# Fitting an antibody Fv to IFT88

A tryptophan on a helix, with a glutamate beside it, marks this site on intraflagellar transport protein 88 homolog (IFT88). All structures and binding effects here come from calculation rather than experiment.

Target: MTPHYANPDTESFRYYPSNIDVIEWLGAYYIETQFCEKAIQFFERATLIQPTQVKWQLMVASCYRRSGNYQKALETYKDIHRKFPENVECLRFLVRLCTDMGLNEVQEYATKLKKVEKMKEIREQVNHFAFKKLFPSLLKPFCVIKHLF

Starting Fv: VH: DVQLQESGPSLVKPSQTLSLTCSVTGDFVFENIWSWIRKFPGNRLEYMGYVGFAGSTIYNPSLKSRISITRDTSKNQYYLDLNSVTTEDTATYYCANDLKGYWGQGTLVTVSA VL: DIVLTQSPATLSVTPGNSVSLSCRASQSVSNILHWYQQKSHESPRLLIKFASELASGIPSRFSGSGSGTDFTLSINSVETEDFGMYFCQQLSPFLSTFGGGTKLEIK

Computed backbone of the complex, before any changes:
């Protein structure tokens, strides 16, 4: 019997399509046991299950970067940025990777990153203001309780 | 290489919230699974829970709904909040990456009136 | 919860002799078990990962064996710097747990 972490046919792998938390943990496990190719398989399958969750695609790029395949990592981050142009983590890694590789594209990504970070700060301030307007009584829980009774 | 450093108060009063920060250098909080572990007087270790790549969390049932583990990937930090503490929560608190086996130096938190 | 039972609780040994420490799990944990050393006022130091893999920077006198429910940490020719507490940890996507520890002390 092979250990489940070394063999994708284990009982844990048989729960793969229906248990996203196990897929996440197994991906991390395969990274730490230096089986990045298997980790990529798990994260790519997670992408099929949750295609709007950019985190899985970012972890594929991470696997390429950790294994020293910087060109493939760069290509993967660029593909992610095309699909998710406001994702801050992707832009941060593009800036870092372009800097480390000495690529002129770093200026473009750094400018985009500043713009996205500013827009997220503005959006968070607006949401906080709107929440206070809609739910001022939540700041005084005893007042809310009184109104309900 | 990878360094984890706990920070926060060393003394907390009963019924308050214990809040700790783990600052990580040499690796990315976004790309790993991060845990909080505590050691009680008498050398008993208790796993408190973890936060994963996606921000999902798994908590020790013994801590019920008192525990919250969160992260801020832009600061490369993650956090522990433990509500409604009692003197039984006095322990040395560690942040850790279990799979890599990296631990912070630990911080003693005393819960006392 | 998976309970890890470490034995003996205390092990007295003369430097130069070899010892084995036991960790027994209440159910199978495959080989996903770490061994740590912890000296007074220090954080745990990883010795063995995944039951048998020697951690980086750890002397080869340390070794780990076992899988499933029965695990052993072996120290060949104990040195004075080896005295302290030893813990096993099972890792799981649901909840990790620790053994109660074995104190290794000078005889």
């Amino acid at each position: 019997m092979t250990p489940h972490y070394a063999n994708p046919d284990t009982e844990s792998f048989r729960y793969y399509p229906s248990n996203i938390d196990v897929i996440e943990w197994l991906g991390a496990y395969y990274i730490e046991t230096q089986f990045c190719e298997k980790a990529i398989q798990f994260f790519e399958r997670a992408t099929l299950i949750q295609p709007t969750q950019v985190k899985w695609q970012l972890m594929v790029a991470s696997c390429y970067r950790r294994s020293g395949n910087y060109q493939k990592a760069l290509e993967t981050y660029k593909d992610i940025h095309r699909k998710f142009p406001e994702n801050v983590e992707c832009l941060r890694f593009l800036v870092r990777l372009c800097t480390d590789m000495g690529l002129n594209e770093v200026q473009e990504y750094a400018t985009k990153l500043k713009k996205v970070e500013k827009m997220k700060e503005i959006r968070e301030q607006v949401n906080h203001f709107a929440f206070k307007k809609l739910f001022p009584s939540l700041l005084k829980p005893f007042c809310v309780i009184k109104h309900l009774f | 290489d990878v360094q984890l450093q706990e920070s926060g108060p060393s003394l907390v009063k009963p019924s308050q919230t214990l809040s700790l920060t783990c600052s990580v250098t040499g690796d990315f909080v976004f790309e790993n699974i991060w845990s909080w572990i505590r050691k009680f007087p008498g050398n008993r270790l208790e796993y408190m829970g973890y936060v994963g790549f996606a921000g999902s969390t798994i908590y020790n049932p013994s801590l019920k709904s008192r525990i919250s583990i969160t992260r801020d990937t832009s600061k490369n930090q993650y956090y522990l909040d433990l509500n409604s503490v009692t003197t039984e929560d006095t322990a040395t608190y560690y942040c850790a990456n279990d799979l890599k086996g990296y631990w912070g130096q630990g911080t003693l938190v005393t819960v006392s009136a | 919860d998976i309970v890890l039972t470490q034995s003996p609780a205390t092990l007295s040994v003369t430097p130069g002799n070899s010892v084995s420490l036991s960790c027994r799990a209440s159910q199978s944990v495959s080989n996903i078990l770490h061994w740590y050393q912890q000296k007074s006022h220090e954080s745990p130091r990883l010795l063995i990962k995944f039951a048998s893999e020697l951690a980086s920077g750890i002397p080869s006198r340390f070794s780990g064996s076992g899988s499933g429910t029965d695990f052993t940490l072996s120290i060949n020719s104990v040195e004075t710097e080896d005295f302290g507490m030893y813990f096993c940890q099972q890792l799981s996507p649901f909840l990790s747990t620790f053994g109660g520890g074995t104190k290794l002390e000078i005889k």

Each chain is numbered sequentially, without an antibody numbering scheme. Binder residues are marked VH or VL; unmarked residues belong to the target. Each mutant is built on the running best, initially the starting Fv.

## 1. CDR-L1

VL Asn31, which grazes Tyr29, changes to Pro. For this variant, predicted affinity stays level, and the running best stands. The proline only brushes Tyr5, suggesting that this position contributes little.

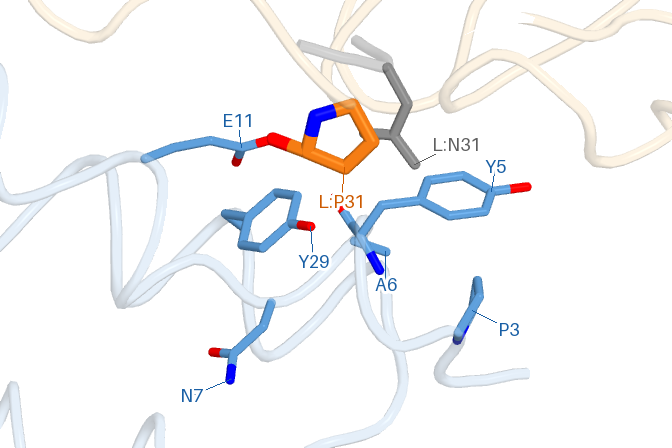
VL Asn31 to Pro near Tyr5 and Tyr29, with the old side chain gray, the new one orange and target residues blue. Only one of the repeated predictions is pictured each time, with dashes for its possible hydrogen bonds; the text goes by what most predictions agree on, which may be fewer bonds.

## 2. CDR-H1, H3 and L2

The replacements are VH Glu31 to Phe, VH Lys100 to Pro and VL Phe50 to Tyr. The glutamate pairs with Arg65 and Arg66 and hydrogen-bonds to Ser62, the lysine pairs with Glu32, and the phenylalanine rests on Tyr29 and Thr33.

Together they are a major setback for predicted binding and are dropped. No reliable binding arrangement emerges. Removing salt bridges from two loops at once is a plausible cause.

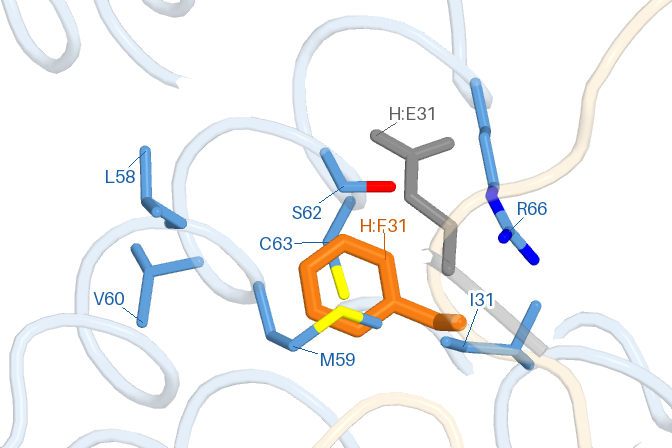
VH Glu31 to Phe, overlaid on the earlier pose near Met59, Ser62 and Arg66.

## 3. CDR-H1, L1 and L3

This mutant combines VH Phe28 to Ser, VL Ile32 to Leu and VL Phe94 to Gly. The old residues respectively contact Phe93 and Arg96, lie against Trp25, and skim Asn19 and Val22.

With these changes, the Fv becomes a tighter predicted binder and the running best. The serine loses contact and the glycine brushes Pro17, while the leucine reaches both Trp25 and Tyr29. VH Leu99 also gains Tyr29, and VL Lys49 pairs with Glu32. Fuller coverage of the aromatic rings may explain the gain, though no replacement is isolated.

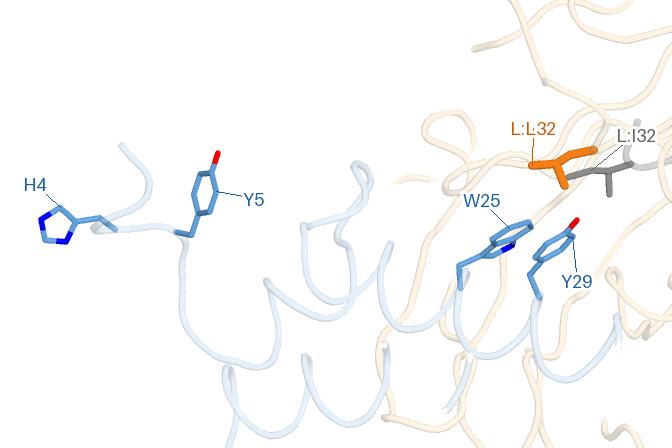
VL Ile32 to Leu beside Trp25 and Tyr29.

## 4. CDR-H2

VH Thr57, lightly touching Arg14, changes to Leu. Predicted affinity rises, making this the running best. The pose shifts: leucine lies against Phe13, its backbone hydrogen-bonds to that of Arg14, and VL Ser92 gains a backbone hydrogen bond with Trp25. A more hydrophobic side chain may suit this target loop.

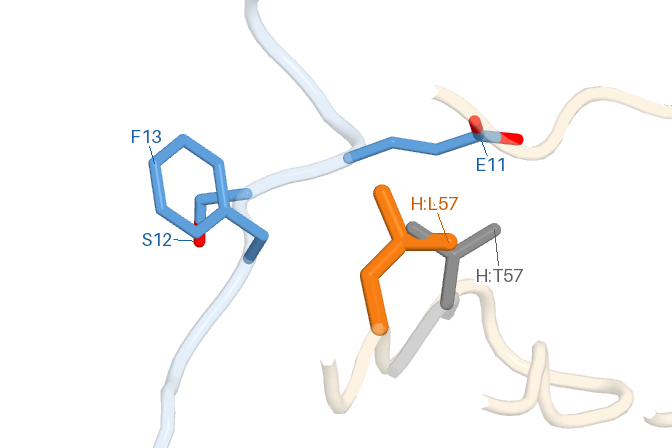
VH Thr57 to Leu near Ser12 and Phe13.

## 5. CDR-H1 and L1

Here the replacements are VH Phe30 to Asp, VL Ser30 to Gly and VL Asn31 to Lys. The phenylalanine contacts Lys55 and Glu89, the serine has no lasting partner, and the asparagine grazes Tyr29.

The combination severely sets back modelled binding and is discarded. The Fv docks differently, with the aspartate disengaged and both new VL residues forming backbone hydrogen bonds with Asn19. The contacts do not reveal which replacement is responsible.

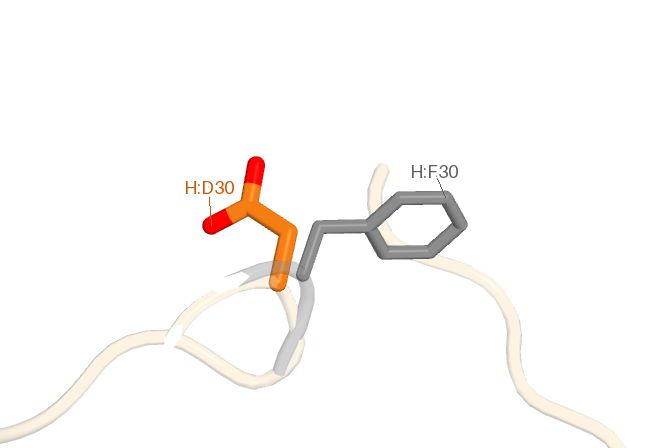
VH Phe30 to Asp, with the old binder overlaid on the new pose and no target residue close enough to draw.

## 6. CDR-H1, H3 and L2

VH Phe30 to Asp returns, now with VH Asp98 to Ser and VL Ser52 to Thr. Of the old residues, only the phenylalanine holds the target, at Lys55 and Glu89.

Once these are introduced, the Fv is expected to bind more tightly and becomes the running best. The aspartate makes a backbone hydrogen bond with Lys55, although it sits near the like-charged Glu89; the other two remain out of contact. VH Tyr50 gains Trp25, VH Phe53 gains Lys55 and VH Ala54 gains Glu24. This closer packing may outweigh the loss of the VH Leu57 backbone bond and VL Lys49 salt bridge. Evidently, VH Asp30 does not by itself doom a design.

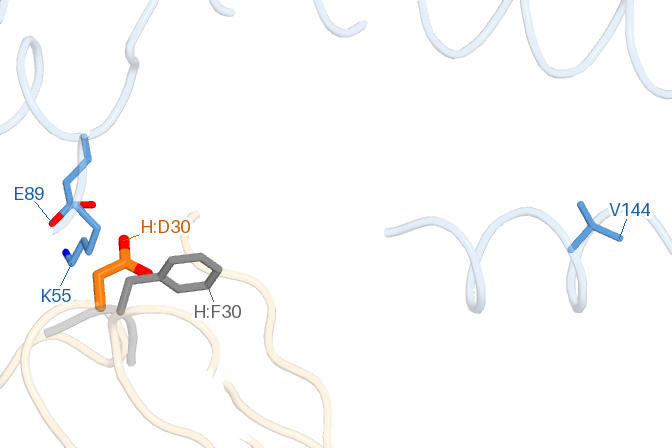
VH Phe30 to Asp beside Lys55 and Glu89.

## 7. CDR-L1

VL Leu32, lying against Trp25 and Tyr29, changes to Arg. Computed affinity holds steady, so leucine stays. Arginine keeps both contacts, probably because its long aliphatic stem can substitute for leucine.

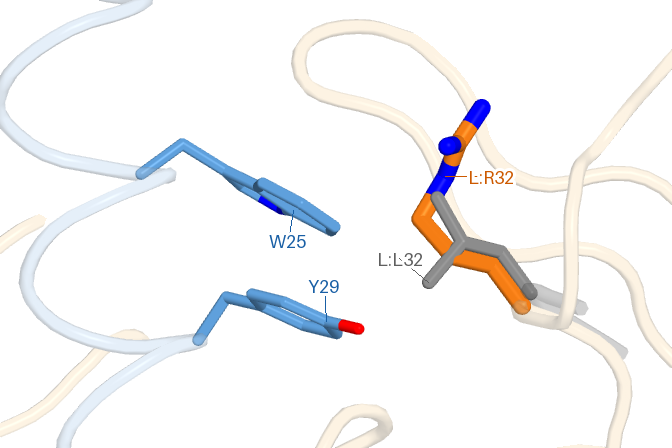
VL Leu32 to Arg against Trp25 and Tyr29.

## 8. CDR-H2 and L1

This mutant carries VH Leu57 to Thr, VH Ile58 to Val and VL Ser30 to Gly. The leucine now only brushes Arg14, the isoleucine rests on Pro17, and the serine is free.

The set is a setback for predicted binding and is not kept. Threonine and glycine make no lasting contact, valine meets Asp21 instead of Pro17, and VH Ala54 leaves its packing against Glu24. The decline fits the earlier preference for leucine over threonine, though the accompanying replacements may contribute.

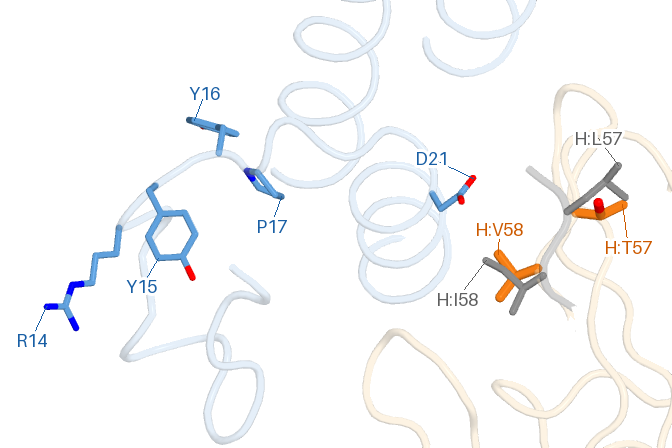
VH Ile58 to Val and VH Leu57 to Thr near Arg14, Pro17 and Asp21.

## 9. CDR-H3, L3 and VL framework

The replacements are VH Leu99 to Ala, VL Lys49 to Leu and VL Ser92 to Arg. The leucine covers Trp25, Ala28 and Tyr29, the lysine skims Glu32, and the serine has a backbone hydrogen bond with Trp25.

The Fv becomes a far weaker predicted binder, and the changes are dropped. Alanine reaches only Glu32, and both VL positions disengage. Uncovering the hydrophobic face around Trp25 is a likely cost.

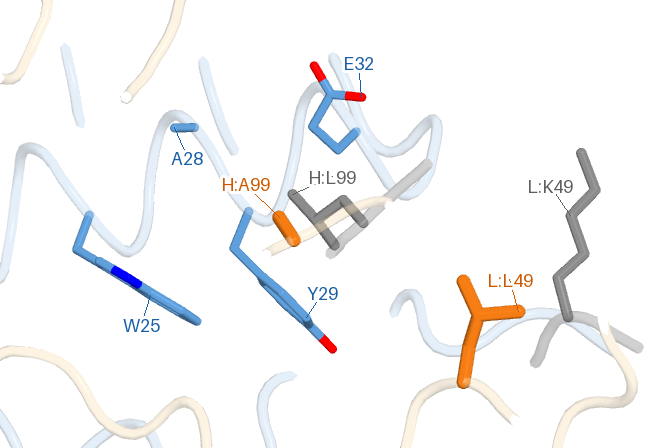
VH Leu99 to Ala and VL Lys49 to Leu near Trp25, Ala28, Tyr29 and Glu32.

## 10. CDR-H1 and H2

VH Asp30 to Arg joins VH Gly52 to Ser and VH Ser56 to Gly. The aspartate contacts Lys55 and Glu89, the glycine grazes Glu24, and the serine touches Asp21 and hydrogen-bonds to Glu24.

Predicted affinity falls sharply, leaving the running best unchanged. Arginine pairs with Glu89 and the new serine bonds to Glu24, but VH Gly56 loses the old hydrogen bonds, while VH Tyr50 and VL Leu91 leave Trp25. The new polar contacts apparently cannot repay these losses.

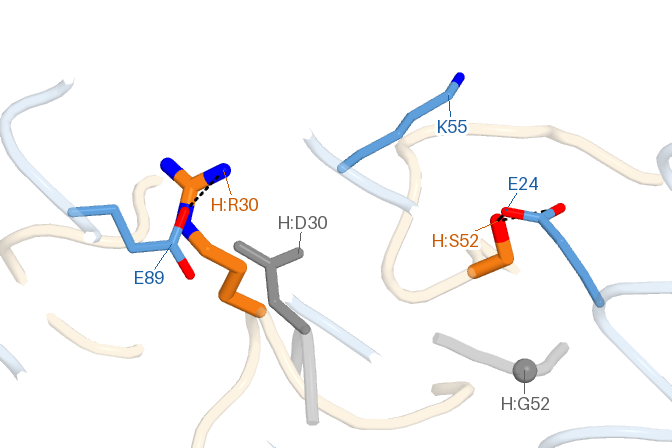
VH Asp30 to Arg and VH Gly52 to Ser near Glu24, Lys55 and Glu89.

## 11. CDR-H2

VH Tyr59, whose backbone hydrogen-bonds to that of Arg14, changes to Leu. The replacement is neutral for predicted binding and is not adopted. Leucine adds contact with Phe13 and retains the bond, which presumably depends little on the side chain.

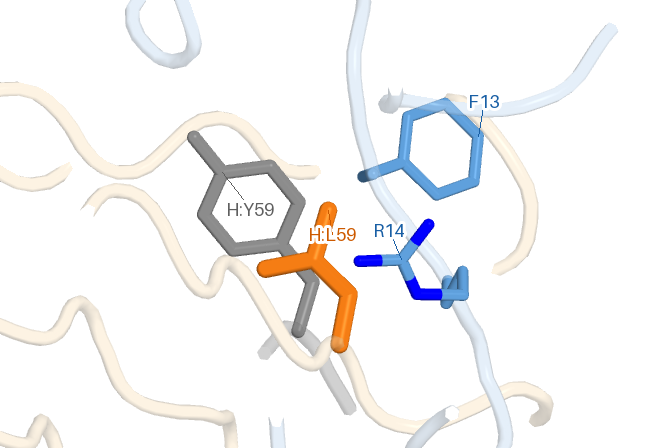
VH Tyr59 to Leu beside Phe13 and Arg14.

## 12. CDR-H2, L1 and L3

This mutant combines VH Ser56 to Asp, VL Leu32 to Asn and VL Gly94 to Thr. The serine engages Asp21 and Glu24, the leucine spans Trp25 and Tyr29, and the glycine brushes Pro17.

The Fv is predicted to become a much weaker binder, and the set is rejected. In a shifted pose, aspartate sits against Glu24, asparagine bonds to Tyr29 but loses Trp25, and threonine makes no contact. Charge repulsion and poorer tryptophan coverage probably both hurt.

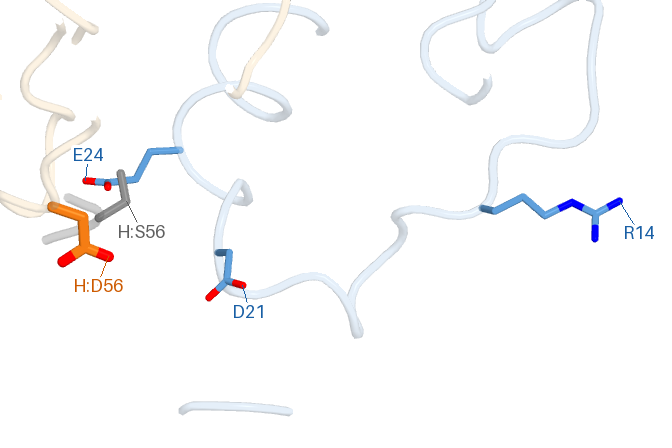
VH Ser56 to Asp near Asp21 and Glu24.

## 13. CDR-H2

VH Leu57, at the fringe of Arg14, changes to Ile. Modelled affinity stays level, and leucine remains. Isoleucine has no persistent contact, so direct packing does not explain why it matches leucine when threonine fares worse.

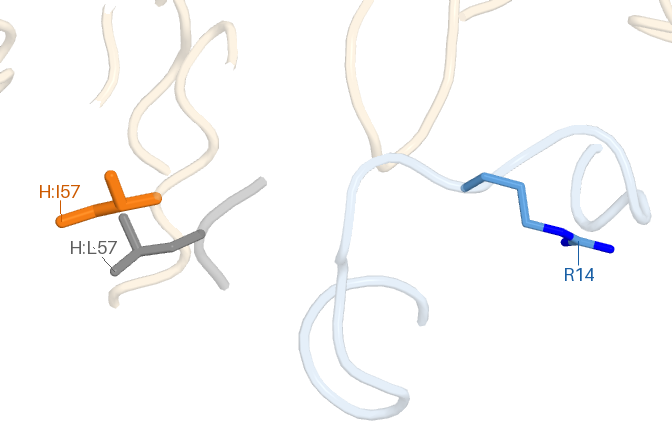
VH Leu57 to Ile near Arg14.

## 14. CDR-H1, H2 and L3

The replacements are VH Ile33 to Gly, VH Ser56 to Ile and VL Gly94 to Arg. The isoleucine covers Trp25 and Ala28, the serine bonds to Glu24, and the glycine skims Pro17.

They are a large setback for computed binding and are discarded. The pose shifts, and neither VH Gly33 nor VL Arg94 holds the target. VH Ile56 contacts Ile20, Asp21, Glu24 and Trp56 but makes no hydrogen bond. Lost bonds to Glu24 and a gap beside Trp25 are plausible causes.

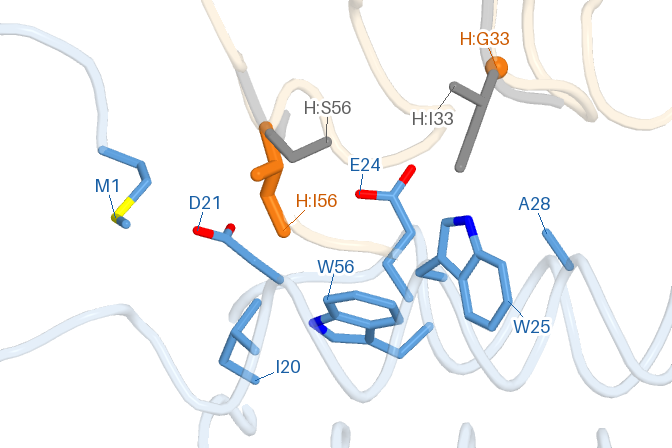
VH Ser56 to Ile and VH Ile33 to Gly near Asp21, Glu24, Trp25 and Ala28.

## 15. CDR-H2, H3 and L3

VH Ala54 to Phe accompanies VH Leu99 to Ile and VL Ser92 to Asp. The alanine nestles among Glu24, Lys55 and Trp56, the leucine covers Trp25, Ala28 and Tyr29, and the serine bonds to Trp25.

The Fv becomes a far weaker binder in the prediction, and none is kept. Phenylalanine trades Trp56 for Met59, isoleucine keeps leucine's contacts and adds Glu32, and aspartate bonds to Tyr5 instead of Trp25. The pose shifts, perhaps because the ring overfills alanine's space.

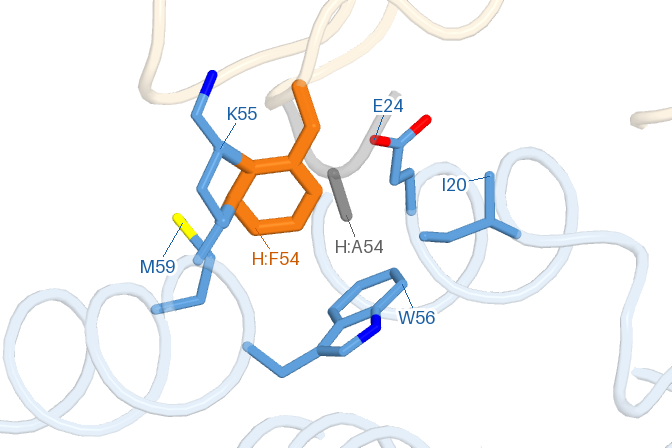
VH Ala54 to Phe among Glu24, Lys55, Trp56 and Met59.

## 16. CDR-L1 and L3

This mutant carries VL Leu32 to Arg, VL Ser92 to Ala and VL Gly94 to Asp. The old residues respectively span Trp25 and Tyr29, bond to Trp25, and graze Pro17.

Predicted affinity stays level, and the running best stands. Arginine keeps both rings, alanine preserves the backbone bond, and aspartate settles against Pro17. The serine hydroxyl therefore seems dispensable.

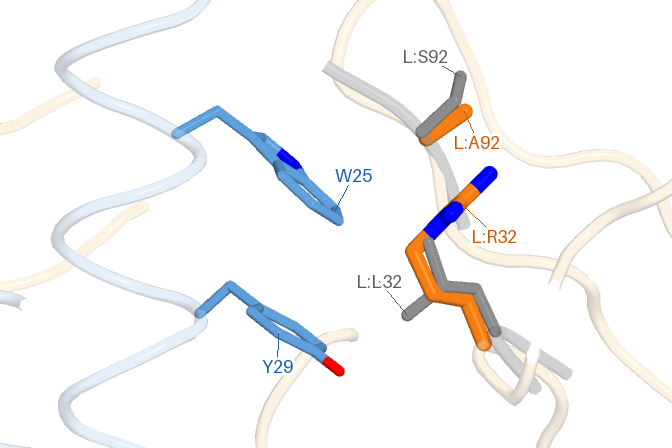
VL Leu32 to Arg and VL Ser92 to Ala beside Trp25 and Tyr29.

## What the target favors

The overall best is mutant 6, predicted to bind far better than the starting Fv, with a confidently modelled interface. It carries VH Ser28, Asp30, Leu57 and Ser98, and VL Leu32, Thr52 and Gly94.

Final Fv: VH: DVQLQESGPSLVKPSQTLSLTCSVTGDSVDENIWSWIRKFPGNRLEYMGYVGFAGSLIYNPSLKSRISITRDTSKNQYYLDLNSVTTEDTATYYCANSLKGYWGQGTLVTVSA VL: DIVLTQSPATLSVTPGNSVSLSCRASQSVSNLLHWYQQKSHESPRLLIKFATELASGIPSRFSGSGSGTDFTLSINSVETEDFGMYFCQQLSPGLSTFGGGTKLEIK

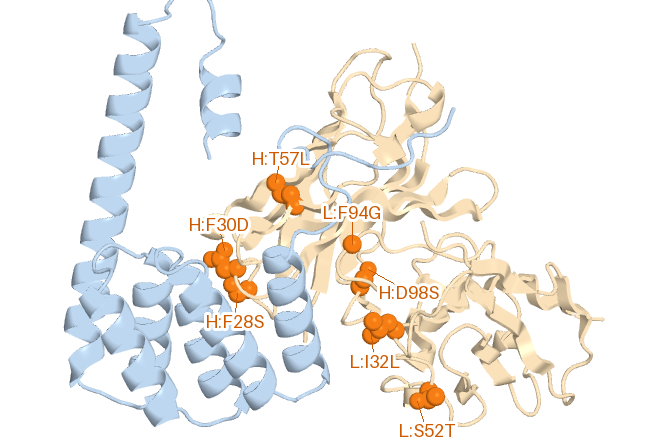
The final complex, with the target pale blue, the binder pale orange and side chains differing from the start as orange spheres.

The predictions favor enclosing Trp25, Ala28 and Tyr29 with nonpolar surface, supplied by VH Ile33, Tyr50 and Leu99 and VL Leu32, Phe50, Leu91 and Pro93. Arginine also serves at VL position 32. Around Glu24, they favor the small VH Gly52, Ala54 and hydrogen-bonding Ser56, with the ring of VH Phe53 reaching Phe43, Trp56 and Met59. Complementary charges flank this core: VH Glu31 meets Arg65 and Arg66, VH Asp27 meets Arg66, and VH Lys100 meets Glu32. Leucine or isoleucine suits VH position 57, while VH position 59 and VL position 92 bond through the backbone and accept some variation.

The computed results argue against removing those salt bridges, shrinking side chains over Trp25, or placing bulk or negative charge beside Glu24. These cautions come from combined replacements, so they apply more firmly to regions than to single residues.